# Fitting a minibinder to translation initiation factor IF-3

The starting design is a 75-residue minibinder of four helices, set against translation initiation factor IF-3 from an unclassified bacterium. The target sequence may be just one domain of that protein. All structures and binding effects here come from computation, not from experiment.

Target: MKEIRIKRYNVNHWIKATELRVITEDGTQVGIISKQEAMDLADKAGLDLVEISPNAKPPVAKITDFGKFKYEQDKQERKHRKSQKMGDLKEMRFGLKISDHDLDFKAKRVEKFLKDKNKVNIMLRFKGREITHKELGIKVLERVVERLSEVGKPDGEIKAQGMSINITLSPK

Starting design: RNNMTRTEKFFQTLIYLDEAIKKAKSEEQREQAYALFDKALNDPEDLDDNIDDAYDFAEDNDYPDYLVDLLYDLI

Co-folded model of the target and the binder:
Amino acid sequence: MKEIRIKRYNVNHWIKATELRVITEDGTQVGIISKQEAMDLADKAGLDLVEISPNAKPPVAKITDFGKFKYEQDKQERKHRKSQKMGDLKEMRFGLKISDHDLDFKAKRVEKFLKDKNKVNIMLRFKGREITHKELGIKVLERVVERLSEVGKPDGEIKAQGMSINITLSPK
Amino acid sequence: RNNMTRTEKFFQTLIYLDEAIKKAKSEEQREQAYALFDKALNDPEDLDDNIDDAYDFAEDNDYPDYLVDLLYDLI
């Protein structure tokens, strides 16, 4: 079972980088400036300097209210965690050009979800112009459904949703 | 399906690509993650494509399921 990890953020004086790419809350890019200049800008705005991308070169910081920022990040993690709980709808993504090996690997994961009595949404997402080959995508999903026919049954027909096609399987 | 604003998606894309840089399994993967990060940062008008490319990169390179799923949620 894979765990969702809560990301920690360096804020204000905890930021160790000496230069930062700074972006304001509305997405306006200030540019690459020193940490001190960035902290001065945040202080003037009555906000915090939050290092949102420490592994970038240079690191990226956002001028924002840290409490609000943290609340929103925690909210996204809770939303994701709820969607992954046991007994809910699981999802598995397949590509248009998936190899037979990778198809079998992913199908085995779906099989395990179905054997654990979870429903699984089988999704194929088209990349750019791949959407012009929708019939090929339908064939891929049909292969997946057939591969899983002993452990799962479709809840209905393949459905298109934006740049994706989907079918939900229920455990037998 | 996500009710986030485009600006919120922009920041989340940067946050998740930063994690991809951190979690890269090779220098090649790390350089690809940097390139995607730089593209997302410098071309915010291409947000939808940047998100799609980030998701595809993470899926194709066996990144942890939680990161792949977080990127998917931005689509």

The binder's first two helices cover the target strands bearing Ile23, Ile52 and Val60, along with neighboring loops, including Pro54 to Lys57. Its third and fourth helices meet a more charged surface, where acidic side chains pair with the target's Arg93, Lys106, Arg109, Arg125 and Lys127. Each variant makes one edit to the template, meaning the best design so far, and is judged against it.

## 1. Leu14 to Gln

Changing binder Leu14 to Gln sharply decreases predicted affinity. In the template, this first-helix residue hydrogen bonds through its backbone to target Ser53, whereas the variant has no reliable placement on the target. Gln has the same backbone, so the likely trouble is a polar amide in a spot that suits hydrocarbon.

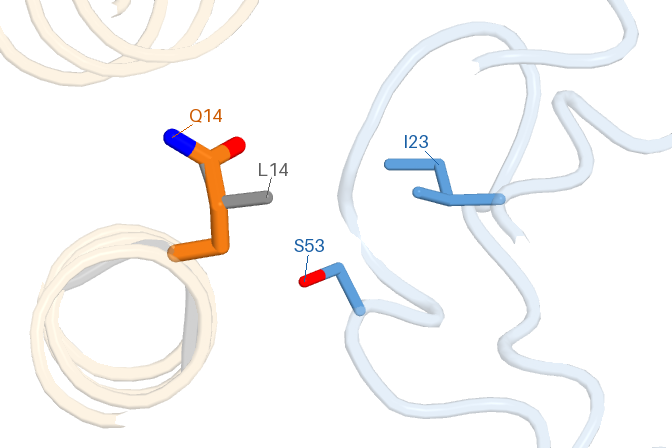
Binder Leu14 (old side chain, gray) and Gln (new, orange) beside target Ile23 and Ser53 (blue), with the variant overlaid on the template's pose. Dashes in these pictures mark polar contacts in a single prediction; only those that persist from model to model count as bonds in the text.

## 2. Leu14 to Tyr

With binder Leu14 changed to Tyr, computed binding goes down. The model cannot settle on a pose, so the fate of the bond to target Ser53 is uncertain. Tyr costs less than Gln, perhaps because its ring keeps some nonpolar character, but a compact aliphatic side chain seems to fit best. Leu14 stays.

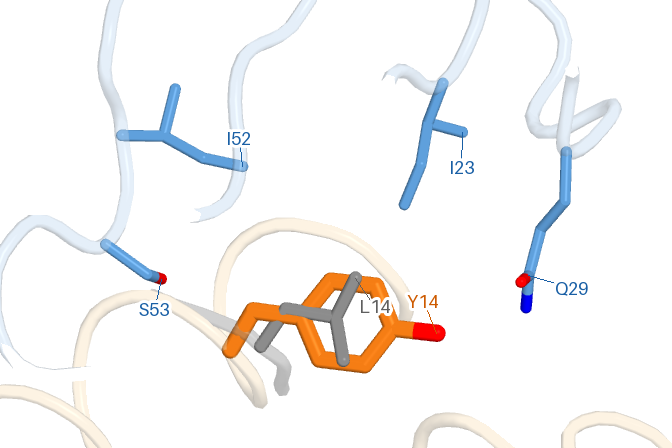
Leu14 to Tyr, with target Ile23, Gln29, Ile52 and Ser53.

## 3. Thr7 to Ile

The edit of binder Thr7 to Ile is computed to be favorable. Both residues rest against Asp26 in a target loop, and Ile may offer a fuller packing surface while keeping the branch at the beta carbon. Elsewhere, binder Tyr72 gains a hydrogen bond to target Glu91, while binder Leu14 loses its bond to Ser53 and Ile15 leaves Ile52, so the gain is hard to assign to one contact. Ile7 enters the template.

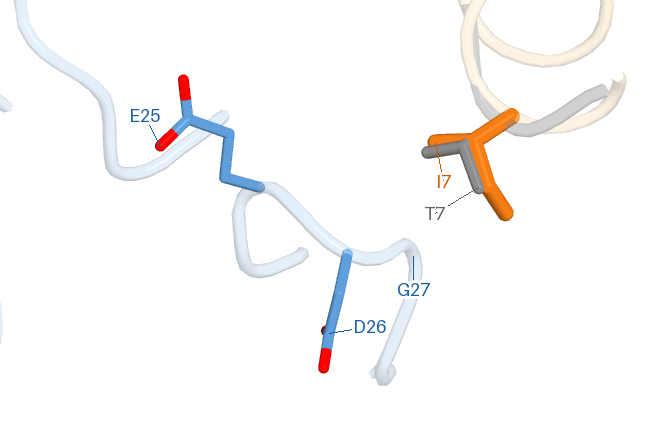
Thr7 to Ile, with target Glu25, Asp26 and Gly27.

## 4. Tyr55 to Asp

Predicted binding is greatly reduced when binder Tyr55 becomes Asp. The tyrosine, in the third helix, lies against target Arg93, but the variant cannot be placed with confidence. An acid near an arginine sounds attractive, yet Asp is short, lacks the ring's broad face and adds charge to an already acidic helix. Any of these could contribute.

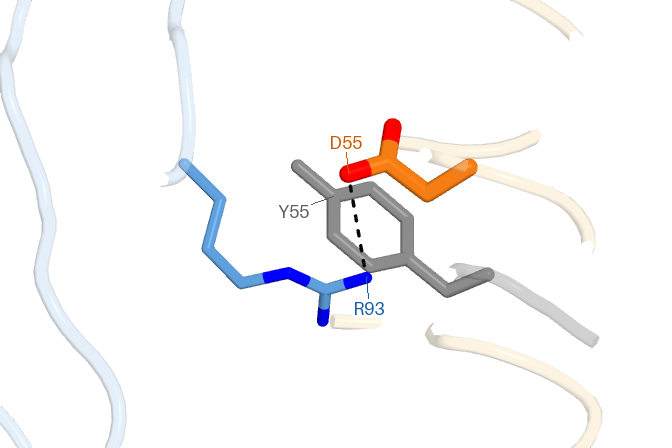
Tyr55 to Asp, with target Arg93.

## 5. Ile7 to Leu

Swapping binder Ile7 for Leu is computed to be strongly unfavorable. Ile packs against target Asp26, while its isomer yields no dependable pose. Hydrophobicity alone therefore cannot explain the advantage of Ile. Both Thr and Ile branch at the beta carbon, which suggests that this position needs bulk close to the backbone.

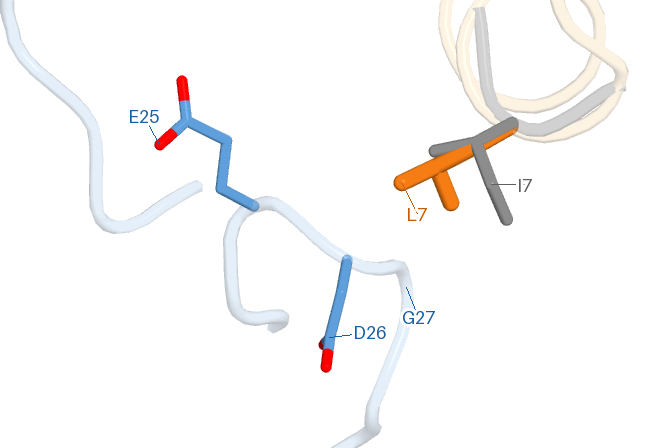
Ile7 to Leu near target Glu25, Asp26 and Gly27, with the variant overlaid on the template's pose.

## 6. Phe10 to Ala

Trimming binder Phe10 to Ala makes computed binding go down steeply. The ring extends from the first helix onto target Ile23, and without it the binding arrangement becomes uncertain. A methyl group probably leaves that nonpolar strand residue poorly covered.

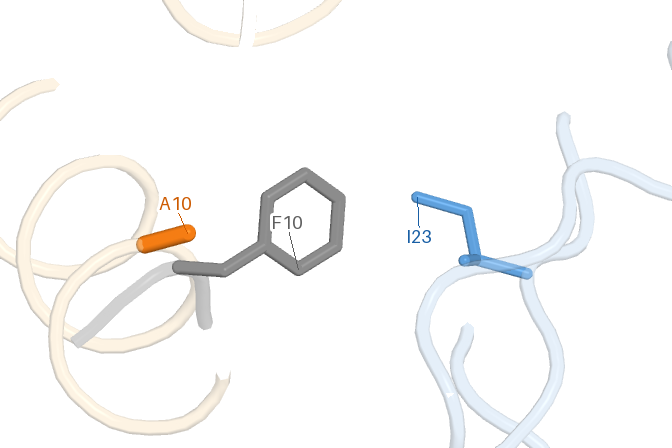
Phe10 to Ala, with target Ile23.

## 7. Phe10 to Leu

Binder Phe10 to Leu brings a large decrease in predicted affinity. No trustworthy pose emerges to show whether Leu reaches target Ile23 as Phe does. Since Leu has much more hydrocarbon than Ala, the position appears to need the ring's length or flatness as well as its nonpolar character.

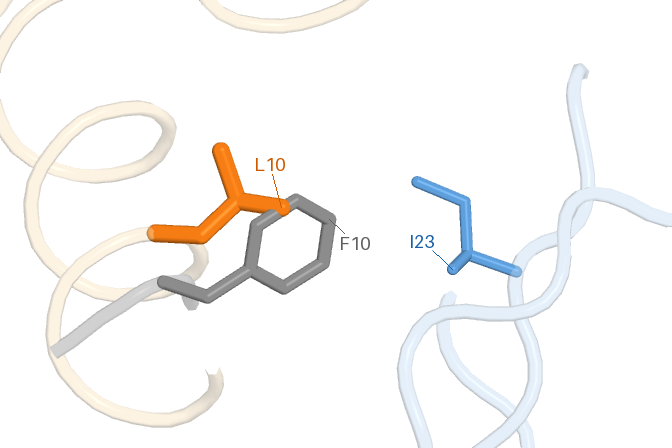
Phe10 to Leu, with target Ile23.

## 8. Ile15 to Leu

Predicted binding is reduced on changing binder Ile15 to Leu. In the template, this first-helix residue touches Phe69 on a target helix. Leu keeps that contact and also reaches target Tyr9 and Ile52. The contacts do not explain the loss, a reminder that touching more residues need not mean a better fit. Ile15 is retained.

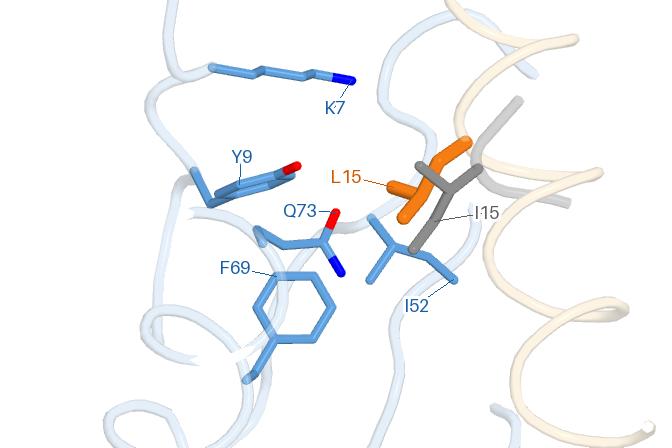
Ile15 to Leu, with target Lys7, Tyr9, Ile52, Phe69 and Gln73.

## 9. Phe10 to Ile

Replacing binder Phe10 with Ile is computed to be highly unfavorable. The well-defined packing on target Ile23 gives way to an uncertain pose. With Ala, Leu and Ile all faring badly, the simplest inference is that the aromatic ring fills this space, or supports the binder's fold, in a way these aliphatic side chains cannot.

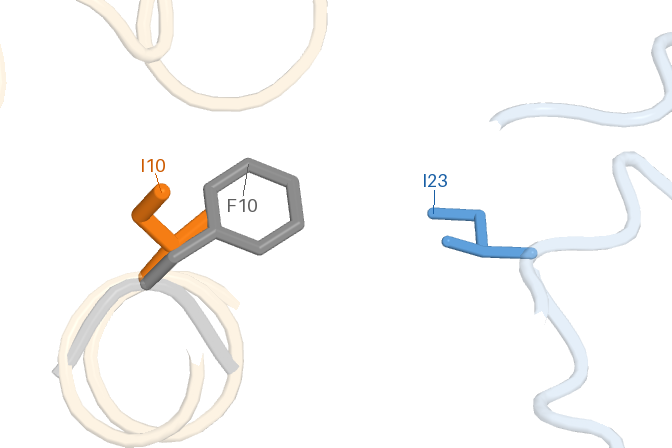
Phe10 to Ile beside target Ile23, with the variant overlaid on the template's pose.

## 10. Ile21 to Ala

When binder Ile21 is shortened to Ala, predicted affinity decreases markedly. Ile21 sits late in the first helix and leans on Asn55 in the target loop, and the variant finds no convincing position. Although Asn is polar, a large nonpolar neighbor may brace it and shelter its hydrogen bonds to binder Asp18.

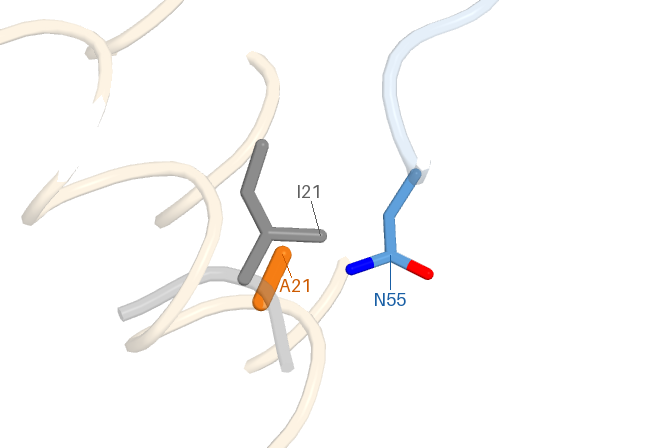
Ile21 to Ala, with target Asn55.

## 11. Phe37 to Met

Predicted binding is improved by the edit of binder Phe37 to Met. From the second helix, Phe contacts target Ser53, Ala56 and Val60, whereas Met touches only Ala56. Its neighbors, however, move in: binder Leu14 packs against target Ile52 and regains its backbone bond to Ser53, and binder Leu41 reaches Val60. The slimmer, flexible side chain plausibly lets both helices seat more closely. Met37 is carried forward with Ile7.

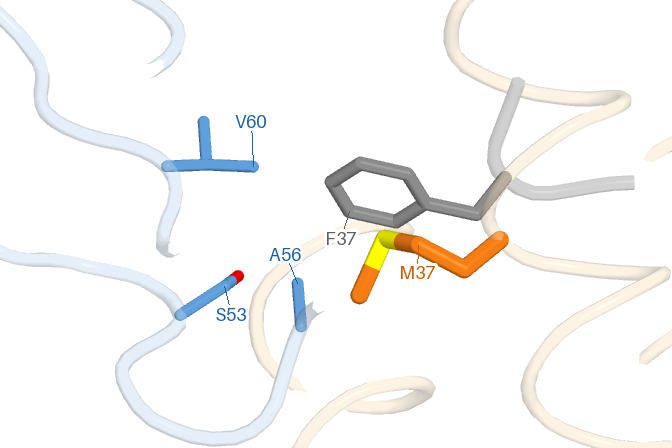
Phe37 to Met, with target Ser53, Ala56 and Val60.

## 12. Asp18 to Asn

Computed binding goes down when binder Asp18 becomes Asn. Asp forms a salt bridge with target Lys7, nestles against Ser53, Pro54 and Asn55, and hydrogen bonds to the Asn55 side chain and the backbone of Asn55 and Ala56. Asn preserves the packing and the Asn55 bonds but loses those to Lys7 and Ala56. The shapes are nearly identical, so the charge and hydrogen-bond accepting ability of the carboxylate probably make the difference.

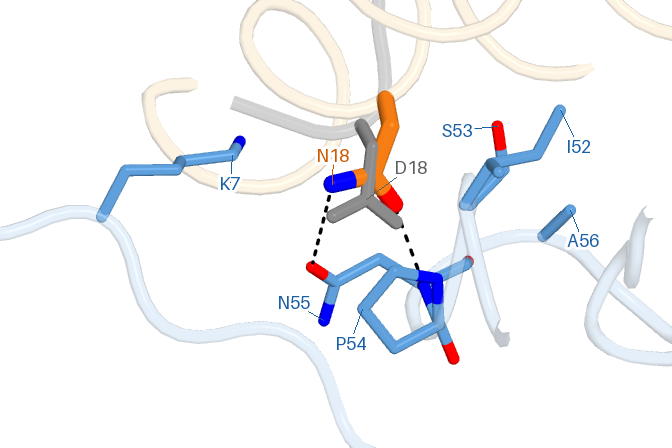
Asp18 to Asn, with target Lys7, Ile52, Ser53, Pro54, Asn55 and Ala56.

## 13. Asn2 to His

Binder Asn2 to His leaves predicted binding essentially unchanged. Asn, in the N-terminal loop, only grazes target Lys79, and His finds no lasting partner. This position seems to contribute little to the interface, and the template keeps Asn.

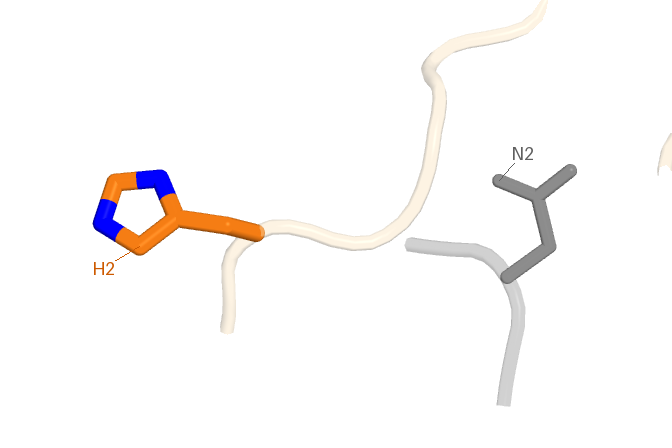
Asn2 to His, with the template overlaid on the variant's pose and no target residue near enough to draw.

## 14. Leu41 to Ala

Cutting binder Leu41 back to Ala is computed to be unfavorable. The backbone hydrogen bond from this second-helix position to target Gln29 survives, but packing against Arg21 and Val60 disappears. Binder Asn42 picks up a hydrogen bond to Arg21, and the distant salt bridge from binder Glu59 to target Arg109 is lost. The new polar contact apparently cannot make up for the missing nonpolar bulk.

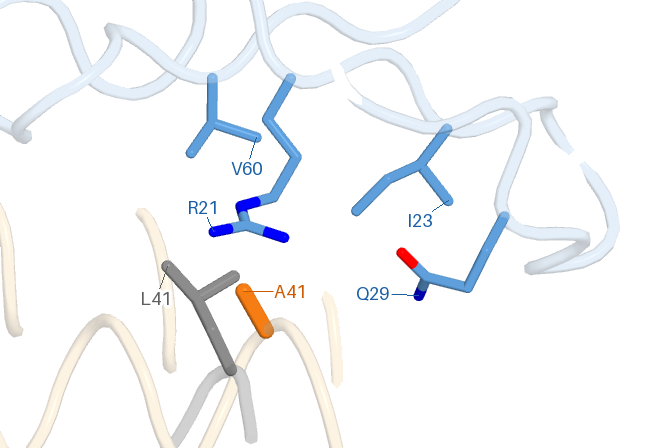
Leu41 to Ala, with target Arg21, Ile23, Gln29 and Val60.

## 15. Lys22 to Gly

Predicted affinity increases with binder Lys22 changed to Gly. Either residue merely brushes target Asn55, but binder Asp18 now adds a hydrogen bond from its own backbone to Asn55. The Glu59 salt bridge to target Arg109 is lost here too, so it seems dispensable. Gly usually destabilizes helices, yet here it may let the first helix settle against the loop, and it removes a positive charge near a basic surface. Gly22 joins the template.

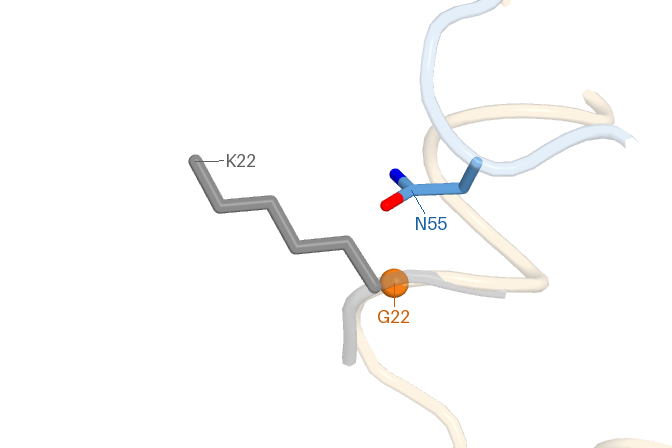
Lys22 to Gly, with target Asn55.

## 16. Phe11 to Leu

Exchanging binder Phe11 for Leu reduces predicted binding. The first-helix ring spans target Ile23, Gly27, Ile52 and Lys62, of which Leu retains only Lys62. Farther away, binder Glu59 bonds to the backbone of target Arg93, binder Asp60 pairs with Lys106, and binder Asp62 meets Phe105. These additions do not appear to compensate for uncovering the nonpolar patch.

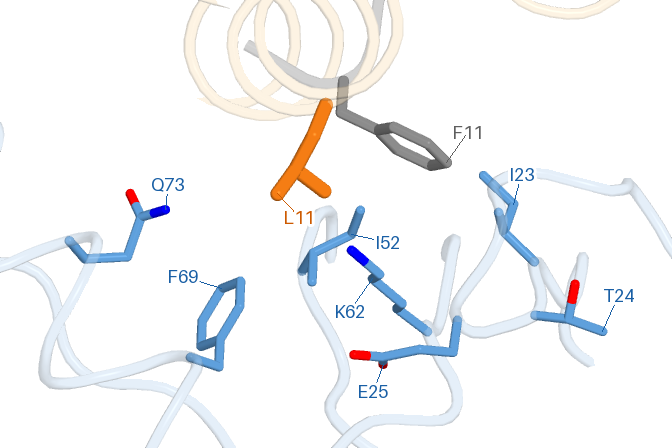
Phe11 to Leu, with target Ile23, Thr24, Glu25, Ile52, Lys62, Phe69 and Gln73.

## 17. Leu70 to Val

Computed binding stays about the same when binder Leu70 becomes Val. Both side chains reach from the fourth helix to His80 on a target helix, suggesting that this contact tolerates some variation in size and branching. The template keeps Leu.

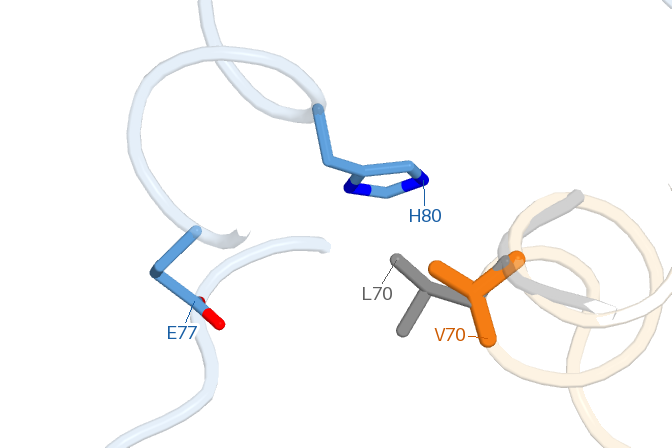
Leu70 to Val, with target Glu77 and His80.

## What this target wants from a binder

The best design combines Thr7 to Ile, Phe37 to Met and Lys22 to Gly. Its predicted binding is greatly improved over the start, and its interface is modelled with confidence.

Final design: RNNMTRIEKFFQTLIYLDEAIGKAKSEEQREQAYALMDKALNDPEDLDDNIDDAYDFAEDNDYPDYLVDLLYDLI

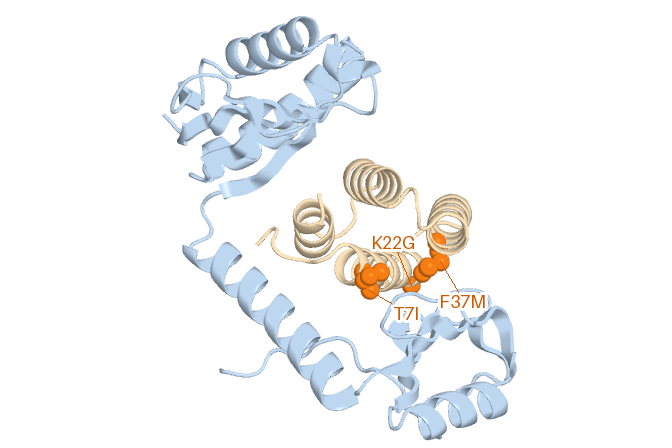
The final complex, with the target pale blue, the binder pale orange and the side chains that differ from the start as orange spheres.

The predictions favor a closely fitted first helix. On the binder, keep the aromatic Phe10 and Phe11 over the target's Ile23 and Ile52 patch, beta-branched Ile7 against Asp26, Leu14 beside Ile52 and Ser53, and Ile15 against Phe69. The target's Asn55 loop and nearby Lys7 suit a carboxylate at binder position 18, with bulky Ile at 21 and Gly rather than Lys at 22. In the second helix, flexible Met is preferred to Phe at 37, while 41 benefits from the reach of Leu toward target Arg21 and Val60.

Across the interface, the binder's Asp52, Asp53, Asp56, Glu59 and Asp62 complement the target's basic residues, and binder Tyr72 bonds to Glu91 and Asn121, though no variant tests these directly. Tyr is preferred to Asp at binder position 55, even though its Arg93 contact is absent from the final model. Positions 2 and 70 tolerate the substitutions tried.

The predictions argue against shrinking the nonpolar anchors, neutralizing Asp18, putting Gln or Tyr at 14, or treating Ile and Leu as interchangeable at 7 and 15. What they favor is the shape and chemistry suited to each site, even where another side chain would touch more of the target.